The target is a hemerythrin-like domain-containing protein from Burkholderiales.

Target sequence: MPNIPKWSHSLSVRNPRLDEQHIILIELSKELVELVARGPSTDEPIHRLLKEFSDYARRHDELEEGLLAANDCPTLAEHRRVHRAAEAELDRWMASASTESLDRKALVAYFQGWMEHHLTETDMPVSGYMHD

Starting minibinder sequence: SEEERRRQAEAVRLFPELARDPRFREGASPEERDAFVEGYVRLLEEEGPDAAEAYLRAHPGNQELYLRARFLIRFFRTGDADFYEALKEVRAQ

Backbone model:
């Protein structure tokens, strides 16, 4: 089942910089799912890739929030809360990986849904406030 | 192969433009970007994707530039054009 989307204009938030960052997040998600599928003997390489994803996603989220703030998005506070909750989930995955207790099937399922949650459920409803 | 040579040539041609795109204002100074691009392109052309990847790992810098370079190496190695084609679609707007 192809679960991580291929980026297309239907996923655009009408800001090329954010769109390209979404493409990068999609590619990181693909790498993570592929890495897990290879079955590494420890969680350490998965933890490294999770951290790389989390670091990039946090910077990406800050850019989105800055644009929403600059454009007076009326639901900015809710958007920030959704971002913080998703970031906290990534922190919990990283903690599990760091203690060699990672549920790899659940992690794959999480990342297969990450982009739909981020784009379709969170960003696209407010894409009108994401212009430069 | 011929297809690999095409992908290498395309990656080498595109990366300087991607790295210097003004939409990516975060991170490195112009001098740092130019040095990073020059090192990456030179090694990719002269020594191939393994050397270019080693360069990326040895020269941590702007995460945007690093990830873009890494995913272009992925396109070169595997032929998976999803990243490259998506970037082209965004920039064609």

Every structure and every change in binding described here is a computed prediction rather than a measurement.

Trial 1 makes the substitutions F83→I/V90→R/Q93→L near the binder's C-terminus. In helix 5, F83 rests against target I23 and E27, and V90 against target W7, P16, D19 and E20; the loop residue Q93 touches target H9. In the modelled complex, the variant is strongly affinity-reducing relative to the starting design. I83 and L93 keep their predecessors' partners, while R90 gains a salt bridge to target E20 but leaves W7. A long, charged side chain may suit that partly nonpolar patch poorly, though its effect is not isolated.

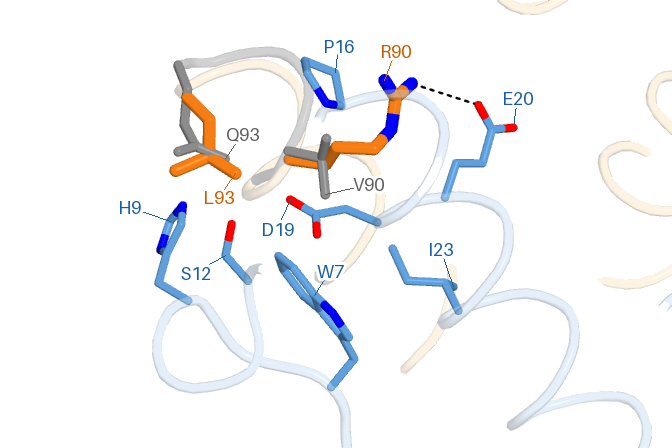
V90→R/Q93→L beside target W7, H9, P16 and E20, with old side chains in gray, new ones in orange and target residues in blue. The close-ups each come from a single predicted structure, whose polar contacts are dashed; a bond that most other predictions lack is treated as absent in the text.

Trial 2 tests R23→W/E26→D/R68→E. The binder's loop residue R23 contacts target P16, R17 and E20, while E26 has no steady partner. R68, in helix 4, forms a salt bridge with target E20 and touches I24. Computationally, this binder binds unfavorably compared with the running best. W23 still reaches target E20 through a hydrogen bond, but both arginine salt bridges are gone and E68 puts a negative charge beside that glutamate. Repulsion is a likely cost.

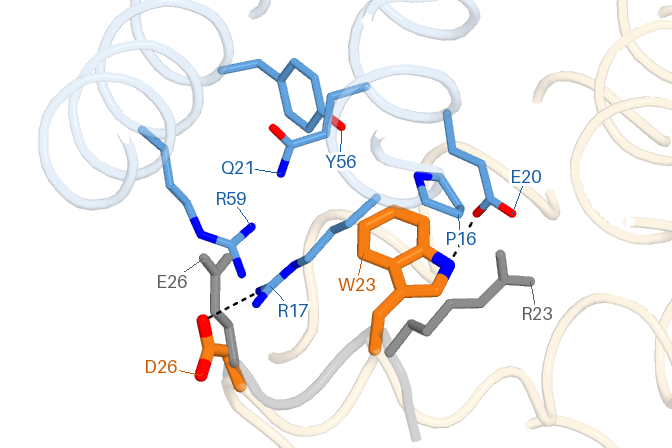
R23→W/E26→D with target P16, R17, E20 and Q21.

Trial 3 introduces F83→S/V90→S in helix 5, where the phenylalanine covers target I23 and E27 and the valine meets target W7, P16, D19 and E20. It would seem that the pair leaves predicted affinity much lower. S83 hydrogen-bonds to target E27 but loses I23, and S90 retains only target W7. Small polar side chains probably leave too much of this surface uncovered.

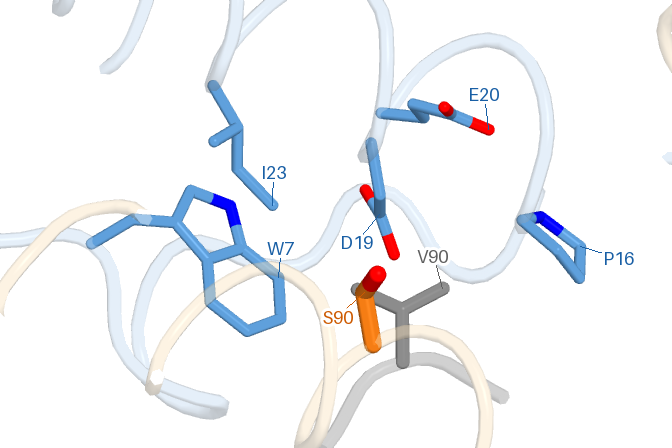
V90→S with target W7, P16, D19, E20 and I23.

Trial 4 makes Y66→P/F71→H/E89→A. In helix 4, Y66 grazes target E52 and F71 lies against target E27, L28 and E31; in helix 5, E89 touches target W7 and H9. For the binder in complex with the target, this is predicted to be a strongly affinity-reducing change. H71 keeps the same neighbors, A89 only brushes target H9, and binder Q63 loses contact with target Y56 and R59. Proline lacks the backbone hydrogen-bond donor a helix needs, so P66 may distort helix 4.

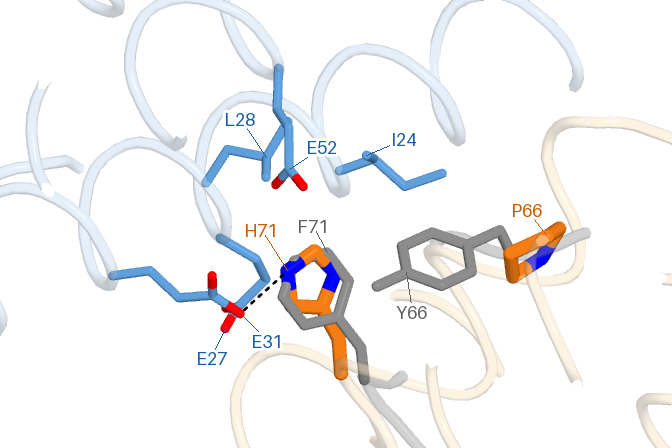
F71→H/Y66→P with target E27, L28, E31 and E52.

Trial 5 tests R25→V/R70→V/D82→I. The binder's loop residue R25 sits near the like-charged target R17. R70 in helix 4 forms salt bridges with target E31 and E52, as D82 in helix 5 does with target K6 and K30. Computationally, the variant binds very unfavorably compared with the running best. No reliable bound arrangement emerges, so its contacts are unknown. Removing complementary charges from both helices is a plausible cause.

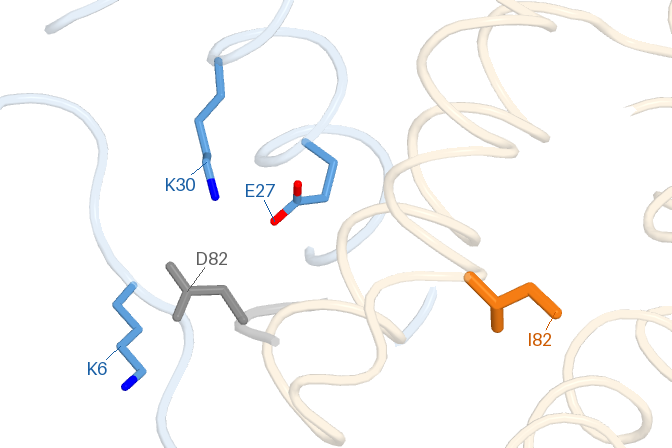
D82→I, overlaid on the earlier design's pose, with target K6, E27 and K30.

Trial 6 introduces R23→T/E26→R/A86→L. Binder R23 pairs with target E20 and contacts P16 and R17, binder E26 has no lasting contact, and A86 in helix 5 nestles against target W7 and I23. These substitutions appear to leave predicted affinity lower. T23 scarcely reaches target E20, R26 brings positive charge up to target R17, and L86 keeps alanine's partners. Binder L67 also loses target I24 and E52. Repulsion in the loop or extra bulk under helix 5 could be responsible.

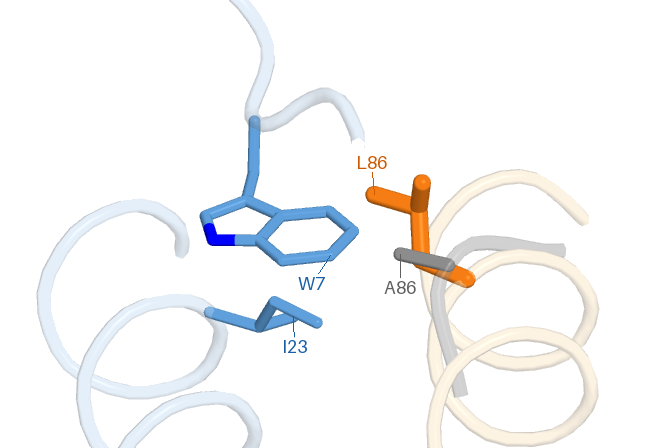
A86→L with target W7 and I23.

Trial 7 makes F71→S/D80→L/A86→T. Binder F71 covers target E27, L28 and E31, the loop residue D80 pairs with target K30 while lying near E27, and A86 touches target W7 and I23. In the modelled complex, the change is strongly affinity-reducing. The binder cannot be placed with confidence, so there are no new contacts to explain this. Losing the D80 salt bridge or putting a branched threonine into helix 5 may contribute.

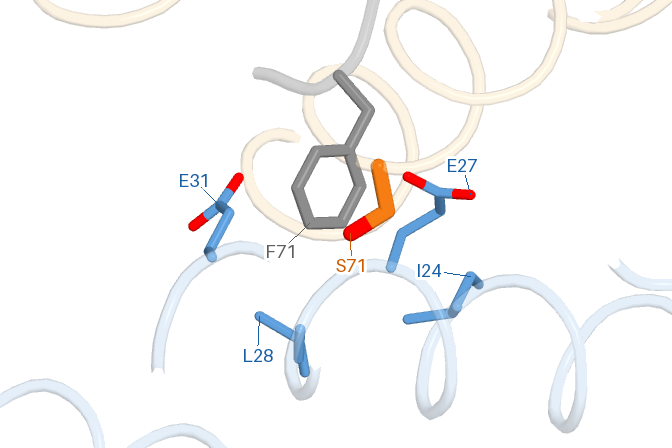
F71→S with target I24, E27, L28 and E31.

Trial 8 tests L67→G/R74→I in helix 4. L67 sits among target I24, L28, E52 and Y56, and R74 forms salt bridges with target E27 and E34, close to K30. Computationally, this binder binds far less favorably than the running best, and its position on the target is uncertain. Glycine cannot supply leucine's nonpolar surface and isoleucine cannot pair with glutamates, so the helix probably loses both kinds of grip.

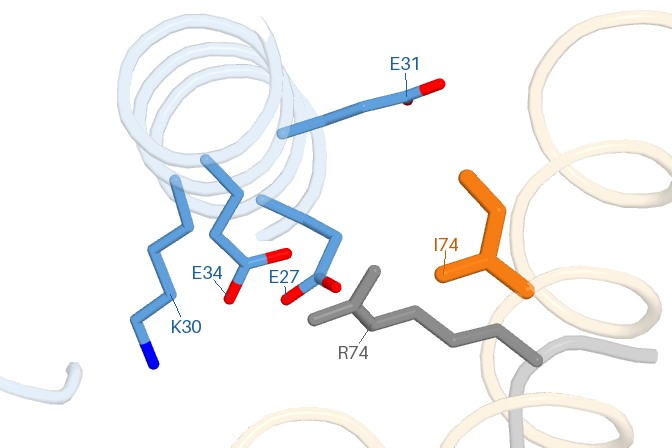
R74→I with target E27, K30, E31 and E34.

Trial 9 introduces A51→K/Q63→F/L67→T. A51 in helix 3 has no steady target partner. In helix 4, Q63 touches target Y56 and hydrogen-bonds to target R59 and the E52 backbone, while L67 contacts target I24, L28, E52 and Y56. It would seem that the combination leaves predicted affinity much lower. K51 stays unengaged, F63 rests on target Y56 and R59 without the hydrogen bonds, and T67 keeps only Y56. Together with trial 8, this suggests that leucine's nonpolar bulk matters.

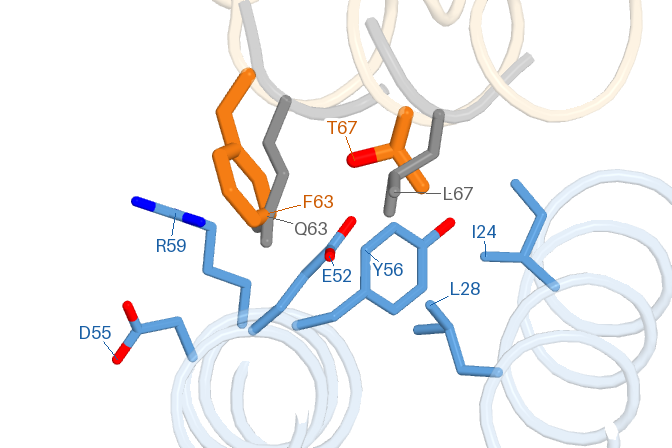
Q63→F/L67→T with target I24, L28, E52, Y56 and R59.

Trial 10 makes R23→E/R70→H, replacing binder arginines that pair with target E20 and with target E31 and E52, respectively. For the binder in complex with the target, the change is predicted to be about affinity-neutral and is not kept. E23 forms a salt bridge with target R17, while H70 touches and hydrogen-bonds to target E31. The new polar interactions may offset those lost.

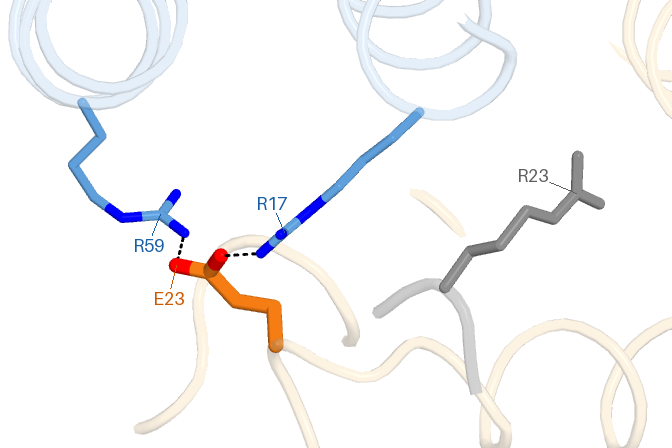
R23→E with target R17 and R59, the old binder overlaid on the new pose.

Trial 11 tests Y66→R/F71→H/A86→G. Binder Y66 just reaches target E52, F71 lies on target E27, L28 and E31, and A86 meets target W7 and I23. Computationally, the variant binds comparably to the running best, which remains the starting design. R66 forms a salt bridge with target E52, as binder E85 does with target K6, perhaps balancing the reduced packing of H71 and G86. Since H71 is tolerated here, proline looks a likelier culprit in trial 4.

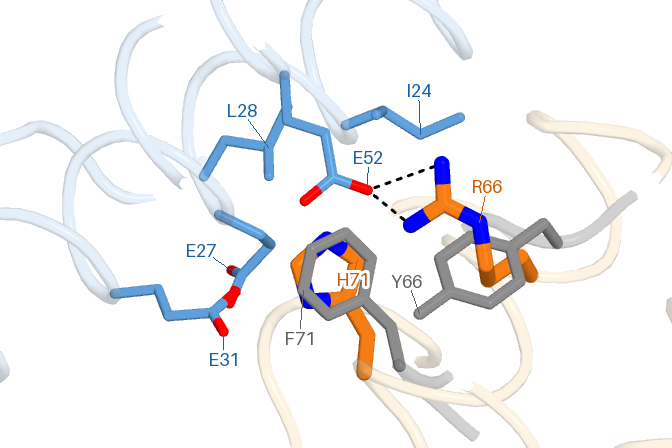
F71→H/Y66→R with target E27, L28, E31 and E52.

Trial 12 introduces E64→S/R70→M/Q93→E. In helix 4, E64 hydrogen-bonds to target Q21 and Y56, and R70 pairs with target E31 and E52; the terminal Q93 touches target H9. The substitutions appear to leave predicted affinity far lower, with no dependable bound structure to inspect. Methionine, like valine in trial 5, offers the target's glutamates no polar partner, whereas the tolerated histidine does. Serine may also be too short to stand in for E64.

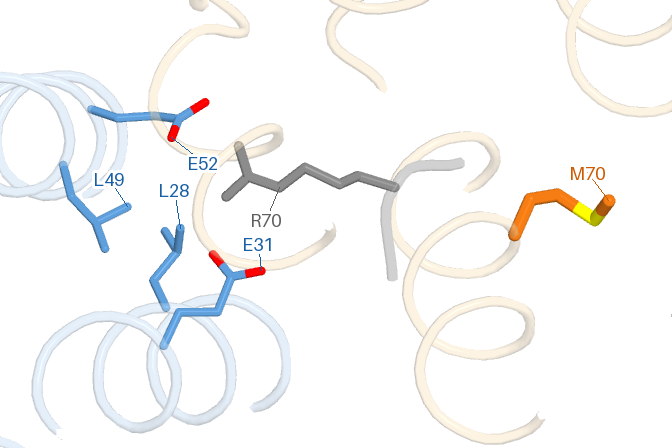
R70→M, overlaid on the earlier design's pose, with target L28, E31, L49 and E52.

Trial 13 makes R25→A/E64→Q/F71→G. Binder R25 lies near target R17, E64 hydrogen-bonds to target Q21 and Y56, and F71 covers target E27, L28 and E31. In the modelled complex, the variant is affinity-enhancing, and it becomes the running best. A25 removes the like-charge encounter, and Q64 hydrogen-bonds to target Y56 and E20, a carboxylate that an amide suits better than another acid. G71 hardly touches the target, but binder R74 now settles against target E27 and K30. Improved charge compatibility may outweigh the lost ring, though no substitution can be credited alone.

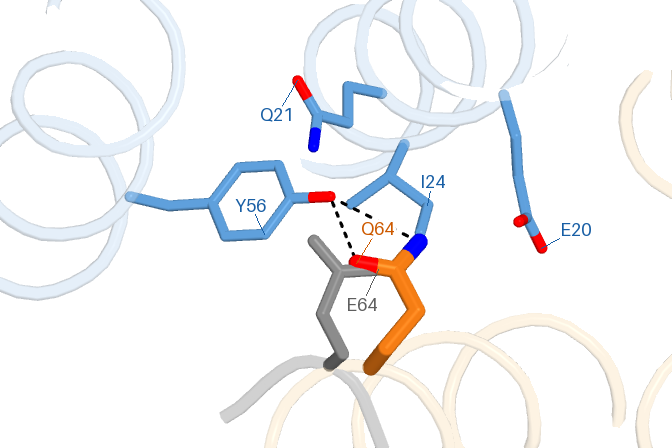
E64→Q with target E20, Q21, I24 and Y56.

Trial 14 adds P16→A/E26→D to that design. Neither the binder's P16, in helix 1, nor its loop residue E26 holds a steady target contact. Computationally, this binder binds favorably compared with the running best, and both substitutions are carried forward. The new residues make no steady contact either, although binder Q93 gains a hydrogen bond to target S12. The contacts do not clearly explain the gain.

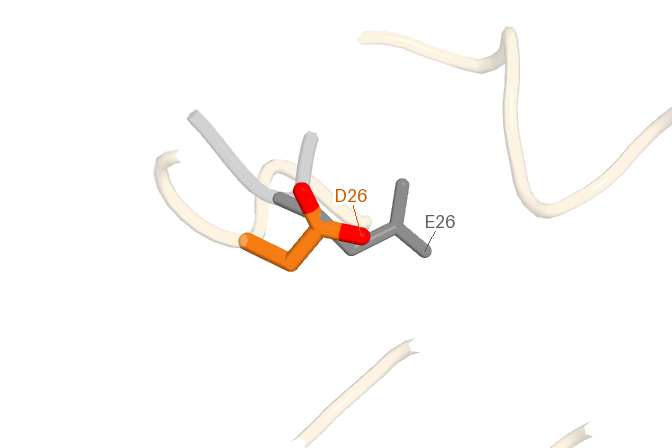
E26→D, with no target residue near enough to be drawn.

Trial 15 tests H59→N/N62→S/E89→L. The binder's loop residues H59 and N62 have no regular target partners, while E89 touches target W7 and hydrogen-bonds to the H9 backbone. It would seem that the set leaves predicted affinity about where it was, so it is not kept. N59 and S62 remain unengaged, and L89 rests against target W7 and H9. Nonpolar packing may roughly replace the hydrogen bond.

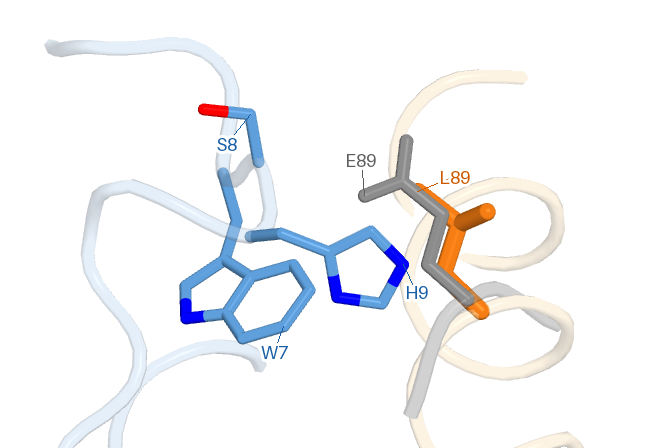
E89→L with target W7, S8 and H9.

Trial 16 introduces Q63→F/Q64→H/E89→R. Binder Q63 contacts target Y56 and R59, Q64 hydrogen-bonds to target E20 and Y56, and E89 meets target W7 and H9. For the binder in the complex, the change is predicted to be about affinity-neutral, and the running best stands. H64 preserves glutamine's hydrogen bonds, and F63 lies against target E52, D55 and Y56, possibly compensating for the faint contact made by R89. Tolerance of F63 here points further toward L67→T as the problem in trial 9.

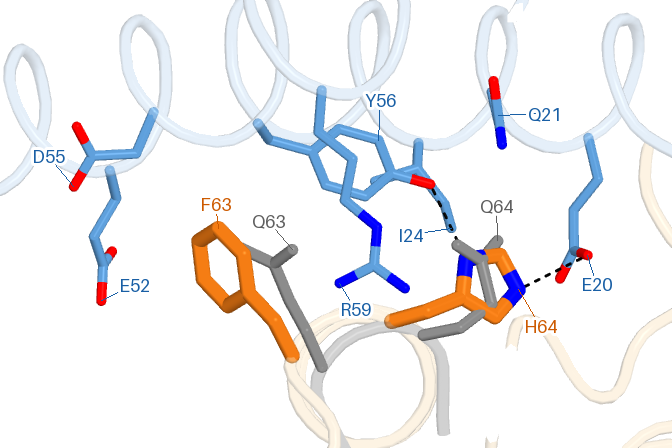
Q64→H/Q63→F with target E20, E52, D55, Y56 and R59.

Trial 17 makes L43→A/H59→N/E89→L. Binder L43, in helix 2, and H59 lack steady target contacts; E89 touches target W7 and the H9 backbone. Computationally, the variant binds favorably compared with the running best and replaces it. L89 packs against target W7, while A43 and N59 find no steady partner. Trial 15 shares N59 and L89, so the difference appears to lie in adding L43→A or retaining N62, an indirect effect that the contacts do not explain.

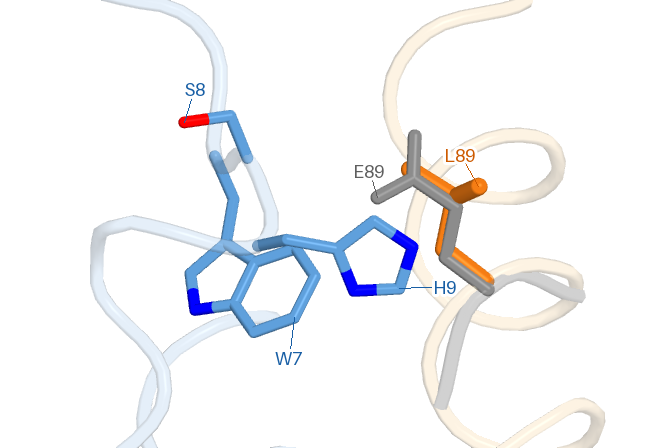
E89→L beside target W7, S8 and H9.

The overall best design is that of trial 17, which carries P16→A/R25→A/E26→D/L43→A/H59→N/E64→Q/F71→G/E89→L. It is predicted to bind far better than the starting design, with a confidently modelled interface.

Final sequence: SEEERRRQAEAVRLFAELARDPRFADGASPEERDAFVEGYVRALEEEGPDAAEAYLRANPGNQQLYLRARGLIRFFRTGDADFYEALKLVRAQ

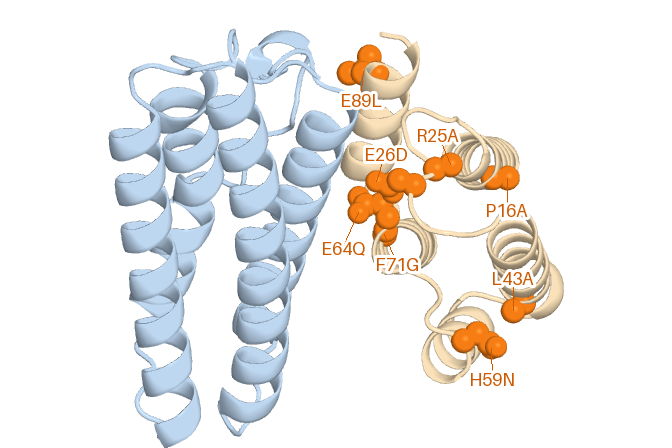
The whole final complex, with the target in pale blue, the binder in pale orange and side chains that differ from the start as orange spheres.

The predictions favor a binder that holds this target through helices 4 and 5, although grouped substitutions make each positional preference an inference. Nonpolar packing comes from binder L67 on target I24 and Y56, F83 on target I23, I24 and E27, a small residue at 86 by target W7 and I23, and V90 on target W7 and P16. Leucine at binder position 89 also fits against target W7, while the aromatic ring at 71 is dispensable in the right company.

Around that packing, the predictions favor complementary charge. Binder R68 pairs with target E20, R70 with target E31 and E52, and R74 with target E27 and E34. Binder D80 and D82 answer target K30, and in the final model binder D26 pairs with target R17. Position 64 suits glutamine or histidine, which can hydrogen-bond to target E20 and Y56. The changes to avoid, by these predictions, are shrinking binder L67 or F83, making 90 polar or charged, replacing salt-bridging residues with nonpolar ones, putting proline in helix 4, and placing like charges beside target E20 or R17.